# Reviewing a minibinder against an HTH crp-type domain

An arginine projects from a loop of this target, offering both a positive charge and a long aliphatic stem for a binder to lean on. The target is an HTH crp-type domain-containing protein from a Gammaproteobacteria bacterium, and the binder is a helical miniprotein of 93 residues. Every structure and binding verdict here comes from computation, not experiment.

Target sequence: MLAASRKLTADVKSLALQDVYGRVANVLMDLAEERGDGTLFIPEKLTQQDIADRVGASREMVARILKDLTIGEYIRFEGRHIVINTRLPAKY

Starting binder: MSEREIQRIVNYMGTIPWLIANDLEEEEERGEGSPESREKRLRARRSILRLMRIVRRILRRHGGSISEALRRELEELFRFLREIFREFFGDEQ

Co-folded model of the target and the binder:
């Protein structure tokens, strides 16, 4: 019983993360502005808390998603600003 | 250590300075003297210094053998860590 309950809980958390992932990606794409070099730059100085507030998730979850996006080379940071290297995966 | 392993380390570390800088700015806006705020600040200082040492060690040991692009990523990371340190801890001489 406990093992099956933990597996179901992990599966639910995975689905919730995918949904938050999509909402984070949409917020970033909505705020991004194309620069003269073709990269997508977010002029607003965002924090993980700012994003969390907009998507309705914890700041820890947002930080995890941003780390995943950076590992995947979808985003990078120029100082305090987020830069999008490649169009983020759309989830609708 | 291979270039692929170093690239993974840089990718993992790419977000950390940004998260730390945001946390430090938030603590300055909120915190004036709480024990919890002071402890968070000390941990952030330690983390920045440790990350700077790690990046410097990688550049020293592997800088001549890794790609120019990866070397530049490491140098940019070090520069940003140094800027954070100066901004938030530069008066603590």

The loop arginine is the target's Arg80. Binder helix 1 runs from target Ile71 past Phe77, Arg80 and Gln48 to Arg59, while helix 3 touches Gly79 and Arg80. Each variant is built on, and compared with, the running best, initially the starting binder.

## D23W

Binder Asp23 hydrogen-bonds to target Gln48 and forms a salt bridge with Arg59. Tryptophan here is predicted to weaken binding greatly, and no reliable pose emerges. A bulky, neutral ring probably cannot replace a small carboxylate that serves both partners.

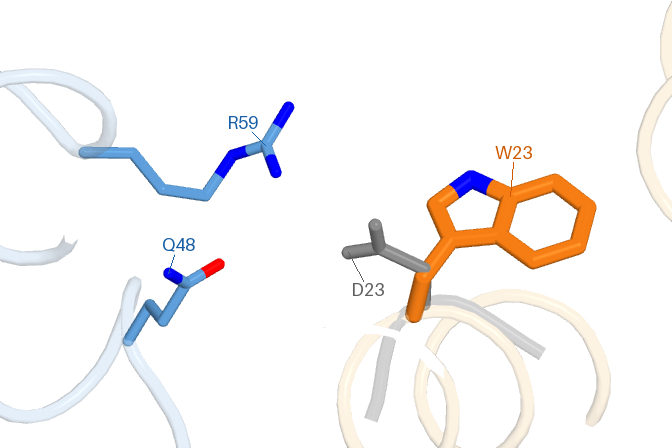
D23W beside target Gln48 and Arg59, with the old side chain in gray, the new one in orange and target residues in blue. Only one of the repeated predictions is pictured each time, with dashes for its possible hydrogen bonds; only those that persist from model to model count as bonds in the text.

## I9Q + E73R

Neither binder Ile9, on helix 1, nor binder Glu73, on helix 3, has a steady target contact. The modelled interface improves greatly, and this variant becomes the running best. Gln9 makes no lasting contact, while Arg73 packs against target Arg76 despite their like charges. Arginines can stack, but these contacts do not readily explain so large a gain, and neither edit can claim it alone.

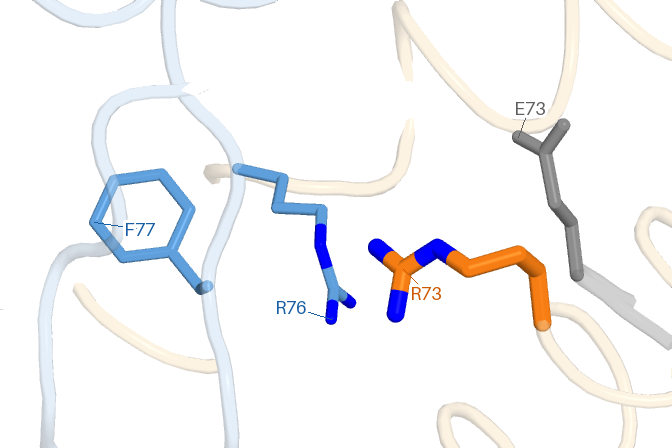
E73R with target Arg76 and Phe77.

## D23M + R73P + F80M

Binder Asp23 holds target Gln48 and Arg59, binder Arg73 lies against target Arg76, and binder Phe80 rests on target Gly79 and Arg80. The combination is predicted to be very harmful, leaving the binder's placement uncertain. Losing the carboxylate again is one plausible cause, although proline may also distort helix 3.

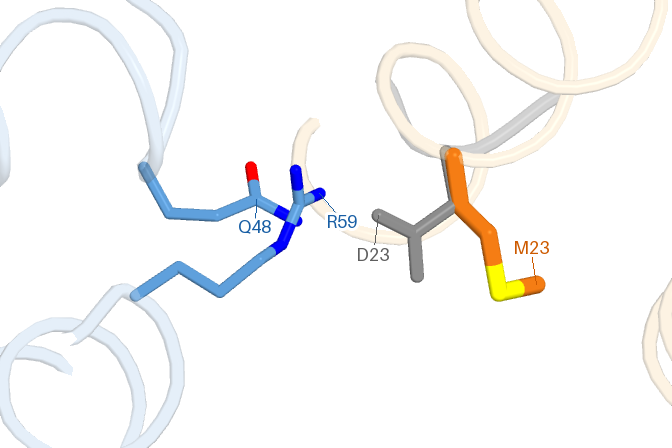
D23M near target Gln48 and Arg59, with the variant overlaid on the earlier pose.

## G14I + L19N + E76G

Binder Gly14 grazes target Thr70 and Phe77, Leu19 packs against target Gln48 and Ala63, and binder Glu76 pairs with target Arg76. The modelled interface deteriorates sharply, with no dependable pose. Isoleucine may crowd a close approach, asparagine gives up nonpolar surface, and glycine removes a salt bridge, so the blame cannot be assigned.

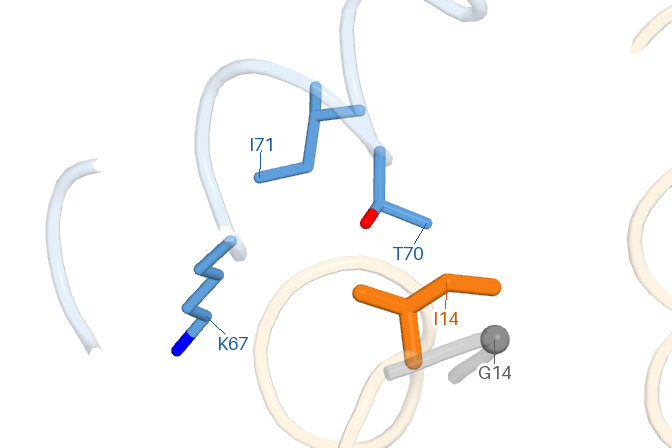
G14I with target Lys67, Thr70 and Ile71.

## L19S + F80L

Binder Leu19 covers target Gln48 and Ala63, also making a backbone hydrogen bond to Gln48, and binder Phe80 covers the target's Gly79–Arg80 loop. Predicted binding weakens greatly, and the binder has no convincing position. Both replacements are smaller, which probably strips packing from both helices at once.

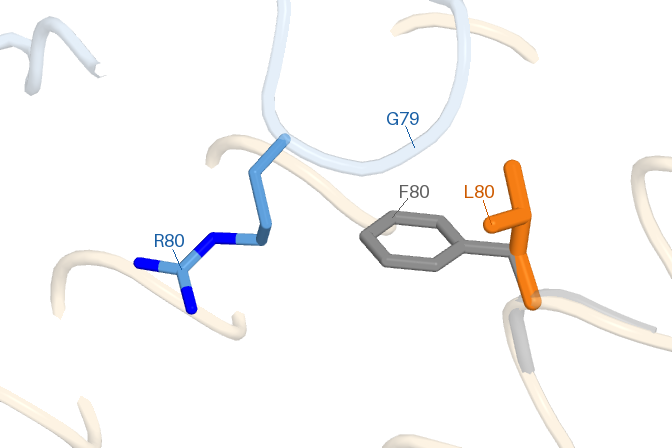
F80L beside target Gly79 and Arg80, with the variant superimposed on the earlier pose.

## A21Y + N22H

Binder Ala21 lies against target Arg80, while Asn22 touches target Thr47 and hydrogen-bonds to Gln48 and Arg80. These edits are predicted to be very harmful, and no trustworthy complex forms. Two rings may simply be too much where short side chains sat close to the target.

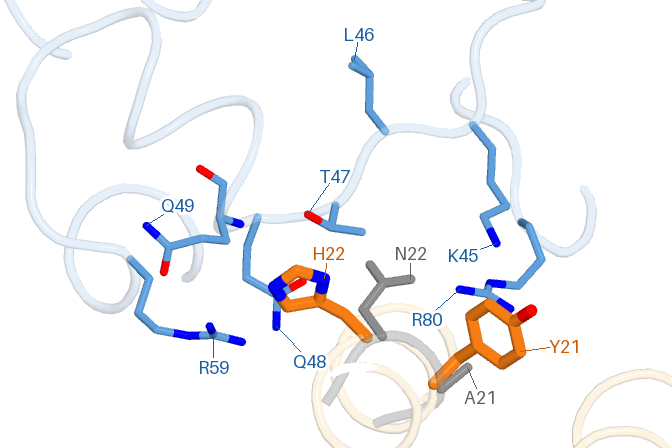
N22H and A21Y overlaid on the earlier pose, near target Thr47, Gln48, Arg59 and Arg80.

## G14A + E26Q + E76T

Binder Gly14 only brushes target Thr70 and Phe77, whereas binder Glu26 and Glu76 form salt bridges with target Arg59 and Arg76, respectively. The modelled interface deteriorates severely, and the pose is unresolved. Removing two acids that face arginines is a plausible cause, but the three edits are not separated.

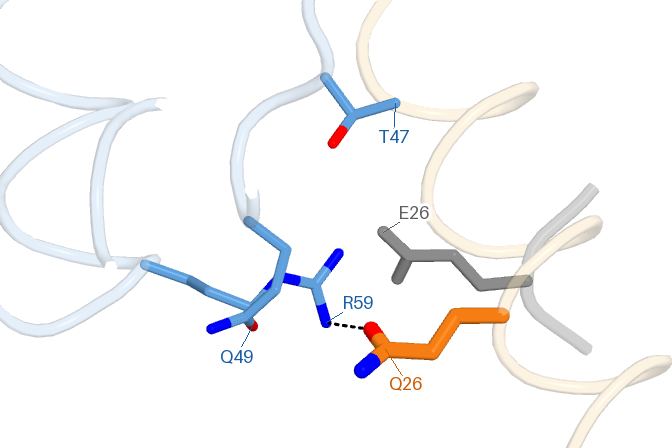
E26Q with target Thr47, Gln49 and Arg59.

## N11D + E26Y + E27I

Binder Asn11 hydrogen-bonds to target Glu73, binder Glu26 pairs with target Arg59, and Glu27 has no steady partner. The set is predicted to weaken binding greatly and yields no credible pose. Aspartate at 11 would face another acid, so repulsion may contribute, though the other edits remain suspects.

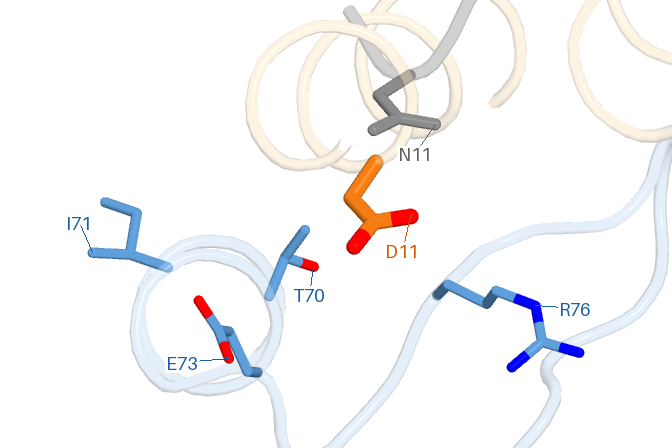
N11D among target Thr70, Ile71, Glu73 and Arg76.

## A21T + E76H

Binder Ala21 touches target Arg80, and binder Glu76 is bridged to target Arg76. The modelled interface deteriorates. Thr21 still meets Arg80, but His76 merely grazes target Gly79. Hydrogen bonds shift too: binder Trp18 trades the backbone of target Arg80 for that of Leu46, Asn11 releases target Glu73, and Asn22 gains the Gln48 backbone. The lost salt bridge, or a nudge from the branched threonine, could be responsible.

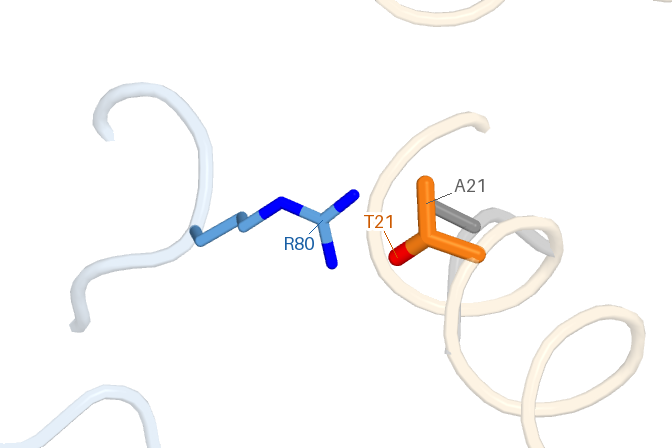
A21T against target Arg80.

## L19S + E25Y

Binder Leu19 packs on target Gln48 and Ala63, and Glu25 forms a salt bridge with target Arg80. This pair is predicted to be very harmful, with no settled binding arrangement. Every variant so far with a polar residue at 19 fares badly, suggesting a need for nonpolar bulk, although each carries other edits.

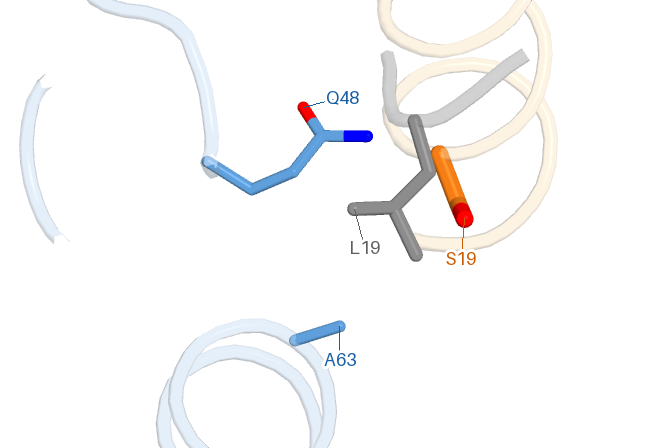
L19S near target Gln48 and Ala63, with the variant placed on the earlier pose.

## Q7E + N22D + E26Y

Binder Gln7 skims target Glu73, Asn22 contacts target Thr47, Gln48 and Arg80, and Glu26 pairs with target Arg59. The edits are predicted to strengthen binding, and all three enter the running best.

Glu7 has no steady contact. Asp22 hydrogen-bonds to both the backbone and side chain of Gln48 and forms a salt bridge with Arg59, against which Tyr26 now packs. Elsewhere, binder Tyr12 gains target Ile71 and Leu19 gains Lys67, while Asn11 moves from target Glu73 to Arg76 and some packing by Trp18 and Ala21 is lost. Asp22 may take over the charge pairing that Glu26 supplied, which could explain why E26Y fits here but not in its earlier company.

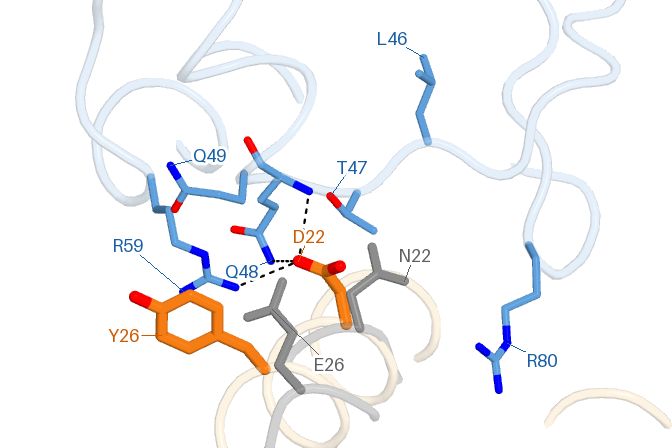
N22D and E26Y with target Thr47, Gln48, Arg59 and Arg80.

## E25D + Y26F + F80Y

Binder Glu25 pairs with target Arg80, Tyr26 lies on target Arg59, and binder Phe80 rests on target Gly79 and Arg80. Conservative as they are, the edits are predicted to be harmful. Each new residue keeps the same partners, so the contacts do not explain the decline. The shorter reach of aspartate or the altered hydroxyls might matter.

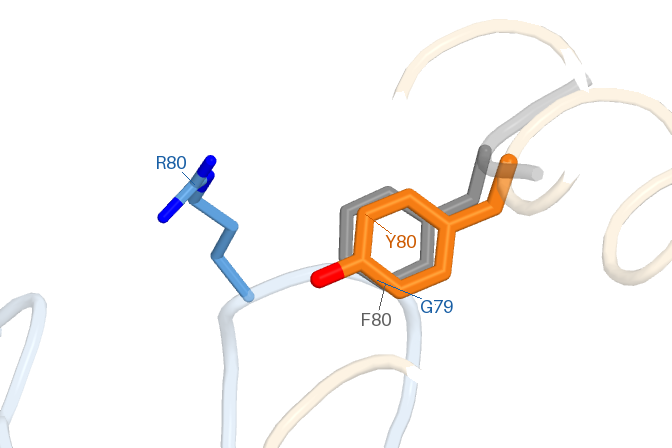
F80Y beside target Gly79 and Arg80.

## V10R + Y12L

Binder Val10 has no lasting target contact, and Tyr12 packs against target Ile71. The modelled interface deteriorates greatly. The binder adopts a different pose, in which Leu12 has no steady partner and Arg10 lies against the like-charged target Arg23, with a backbone hydrogen bond. Tyr12 may help hold this end of the helix in place, though the added charge could also drive the move.

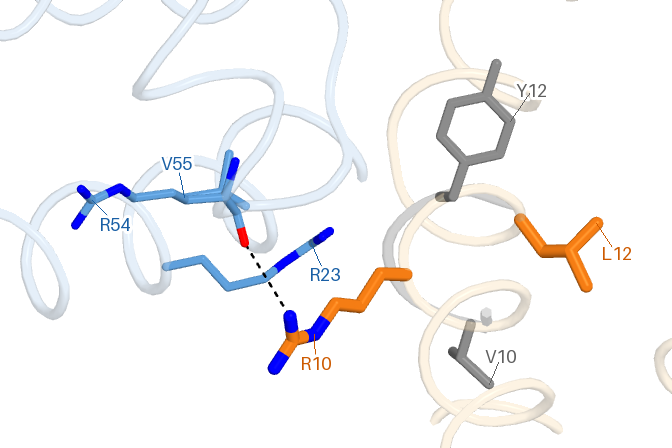
V10R and Y12L near target Arg23, Arg54 and Val55, with the old binder overlaid on the new pose.

## L19V + D22N

Binder Leu19 spans target Gln48, Ala63 and Lys67, while Asp22 engages target Thr47, Gln48 and Arg59. Predicted binding weakens. Val19 scarcely reaches Gln48, and Asn22 retains only its packing on Thr47. Binder Thr15 also loses its hydrogen bond to target Thr70, Trp18 its bond to the Arg80 backbone, and Tyr12 its contact with Ile71. Leucine's reach and aspartate's charge probably help seat the whole helix.

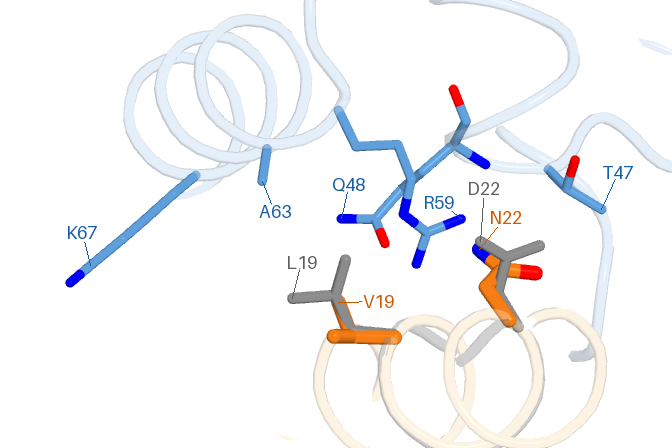
D22N and L19V with target Thr47, Gln48, Arg59, Ala63 and Lys67.

## G14A

Binder Gly14 makes only glancing contact with target Phe77. With alanine the modelled interface improves, and the edit joins the running best. The new methyl packs on Phe77, and binder Arg73 gains a hydrogen bond to that residue's backbone. Alanine probably fills a small gap while favoring the helix. The earlier decline with G14A therefore likely reflects its companion edits or the different background.

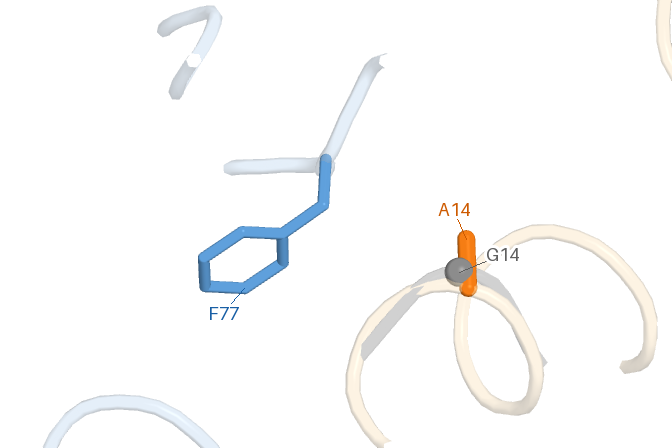
G14A against target Phe77.

## R8N + E25Y

Binder Arg8 packs on target Glu73, and Glu25 forms its salt bridge with target Arg80. The pair is predicted to weaken binding greatly. Asn8 loses touch with the target, and Tyr25 packs on and hydrogen-bonds to Arg80 without matching its charge. Binder Tyr12, Ala14 and Leu19 also lose target Ile71, Phe77 and Ala63, respectively. Removing charge complementarity at separate points may loosen the helix between them.

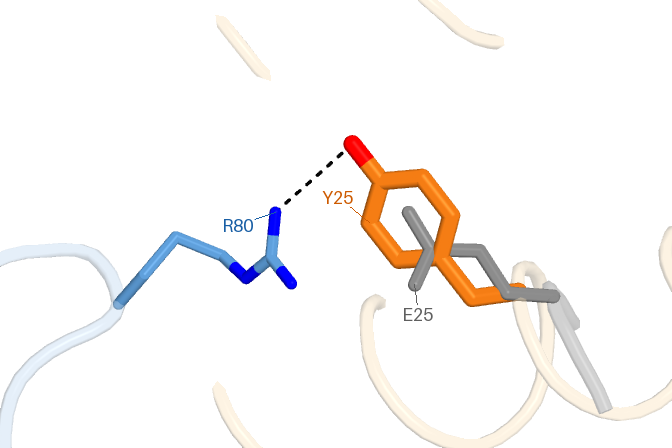
E25Y beside target Arg80.

## V10R + W18A

Binder Val10 has no steady partner, whereas Trp18 nestles among target Thr47, Gln48, Leu66, Phe77 and Arg80 and hydrogen-bonds to the Arg80 backbone. The modelled interface deteriorates drastically, and no pose is reliable. Emptying that pocket is the likeliest cause, but V10R appears in another poor variant and may share the blame.

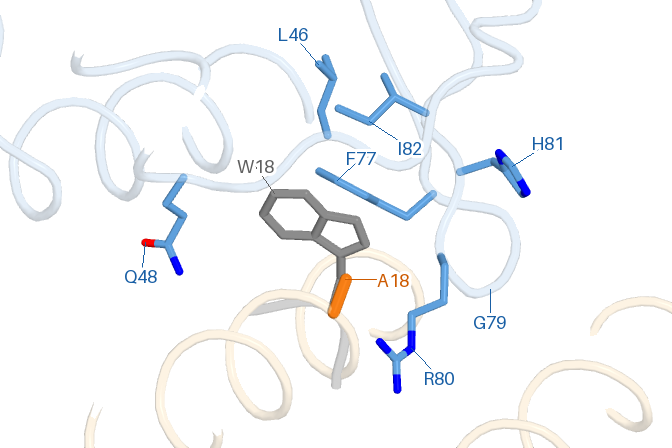
W18A overlaid on the earlier pose, near target Leu46, Gln48, Phe77, Arg80 and Ile82.

## F80Y + E87R

Binder Phe80 packs on target Gly79 and Arg80, and binder Glu87 forms a salt bridge with that arginine. The edits are predicted to be harmless but bring no gain, so the running best stands. Tyr80 keeps the packing, and Arg87 has no steady contact. Unless the effects cancel, this salt bridge seems dispensable, and the earlier decline involving F80Y more likely comes from E25D or Y26F.

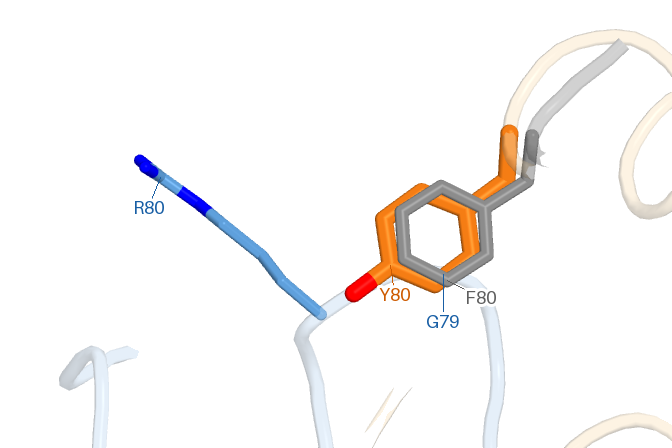
F80Y with target Gly79 and Arg80.

## The design carried forward

The best design overall carries Q7E + I9Q + G14A + N22D + E26Y + E73R. Its interface is modelled with confidence, and it is predicted to bind much more strongly than the starting binder.

Final binder: MSEREIERQVNYMATIPWLIADDLEYEEERGEGSPESREKRLRARRSILRLMRIVRRILRRHGGSISEALRRRLEELFRFLREIFREFFGDEQ

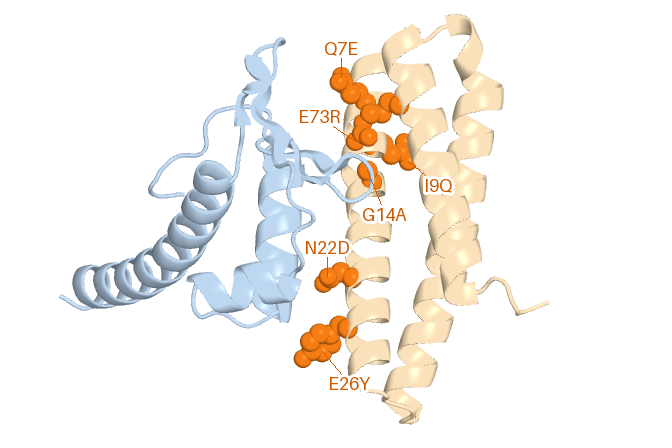
The whole final complex, with the target in pale blue, the binder in pale orange and side chains that differ from the start as orange spheres.

## What this target wants

The predictions favor a helix centered on tryptophan at binder position 18, filling the pocket beside target Leu66, Phe77 and Arg80. Around it they favor alanine at 14 against Phe77, leucine at 19 across Gln48, Ala63 and Lys67, and a small residue at 21. Binder Thr15 and Tyr12 continue the interface toward target Thr70 and Ile71, and Arg8 reaches target Glu73.

Acids are favored opposite the target's arginines: aspartates at binder 22 and 23 for Arg59 and neighboring Gln48, and glutamates at 25 for Arg80 and at 76 near Arg76. With Asp22 present, tyrosine at 26 can lie against Arg59. On helix 3, the models favor keeping Arg73 and an aromatic ring at 80, while the acid at 87 appears optional.

The predictions argue against bulky or neutral replacements for Asp23, shorter or polar residues at 19, shrinking Trp18, rings at 21 and 22, and arginine at 10. Only D23W and G14A are tested alone, so the other preferences are inferences from combined edits and modelled contacts.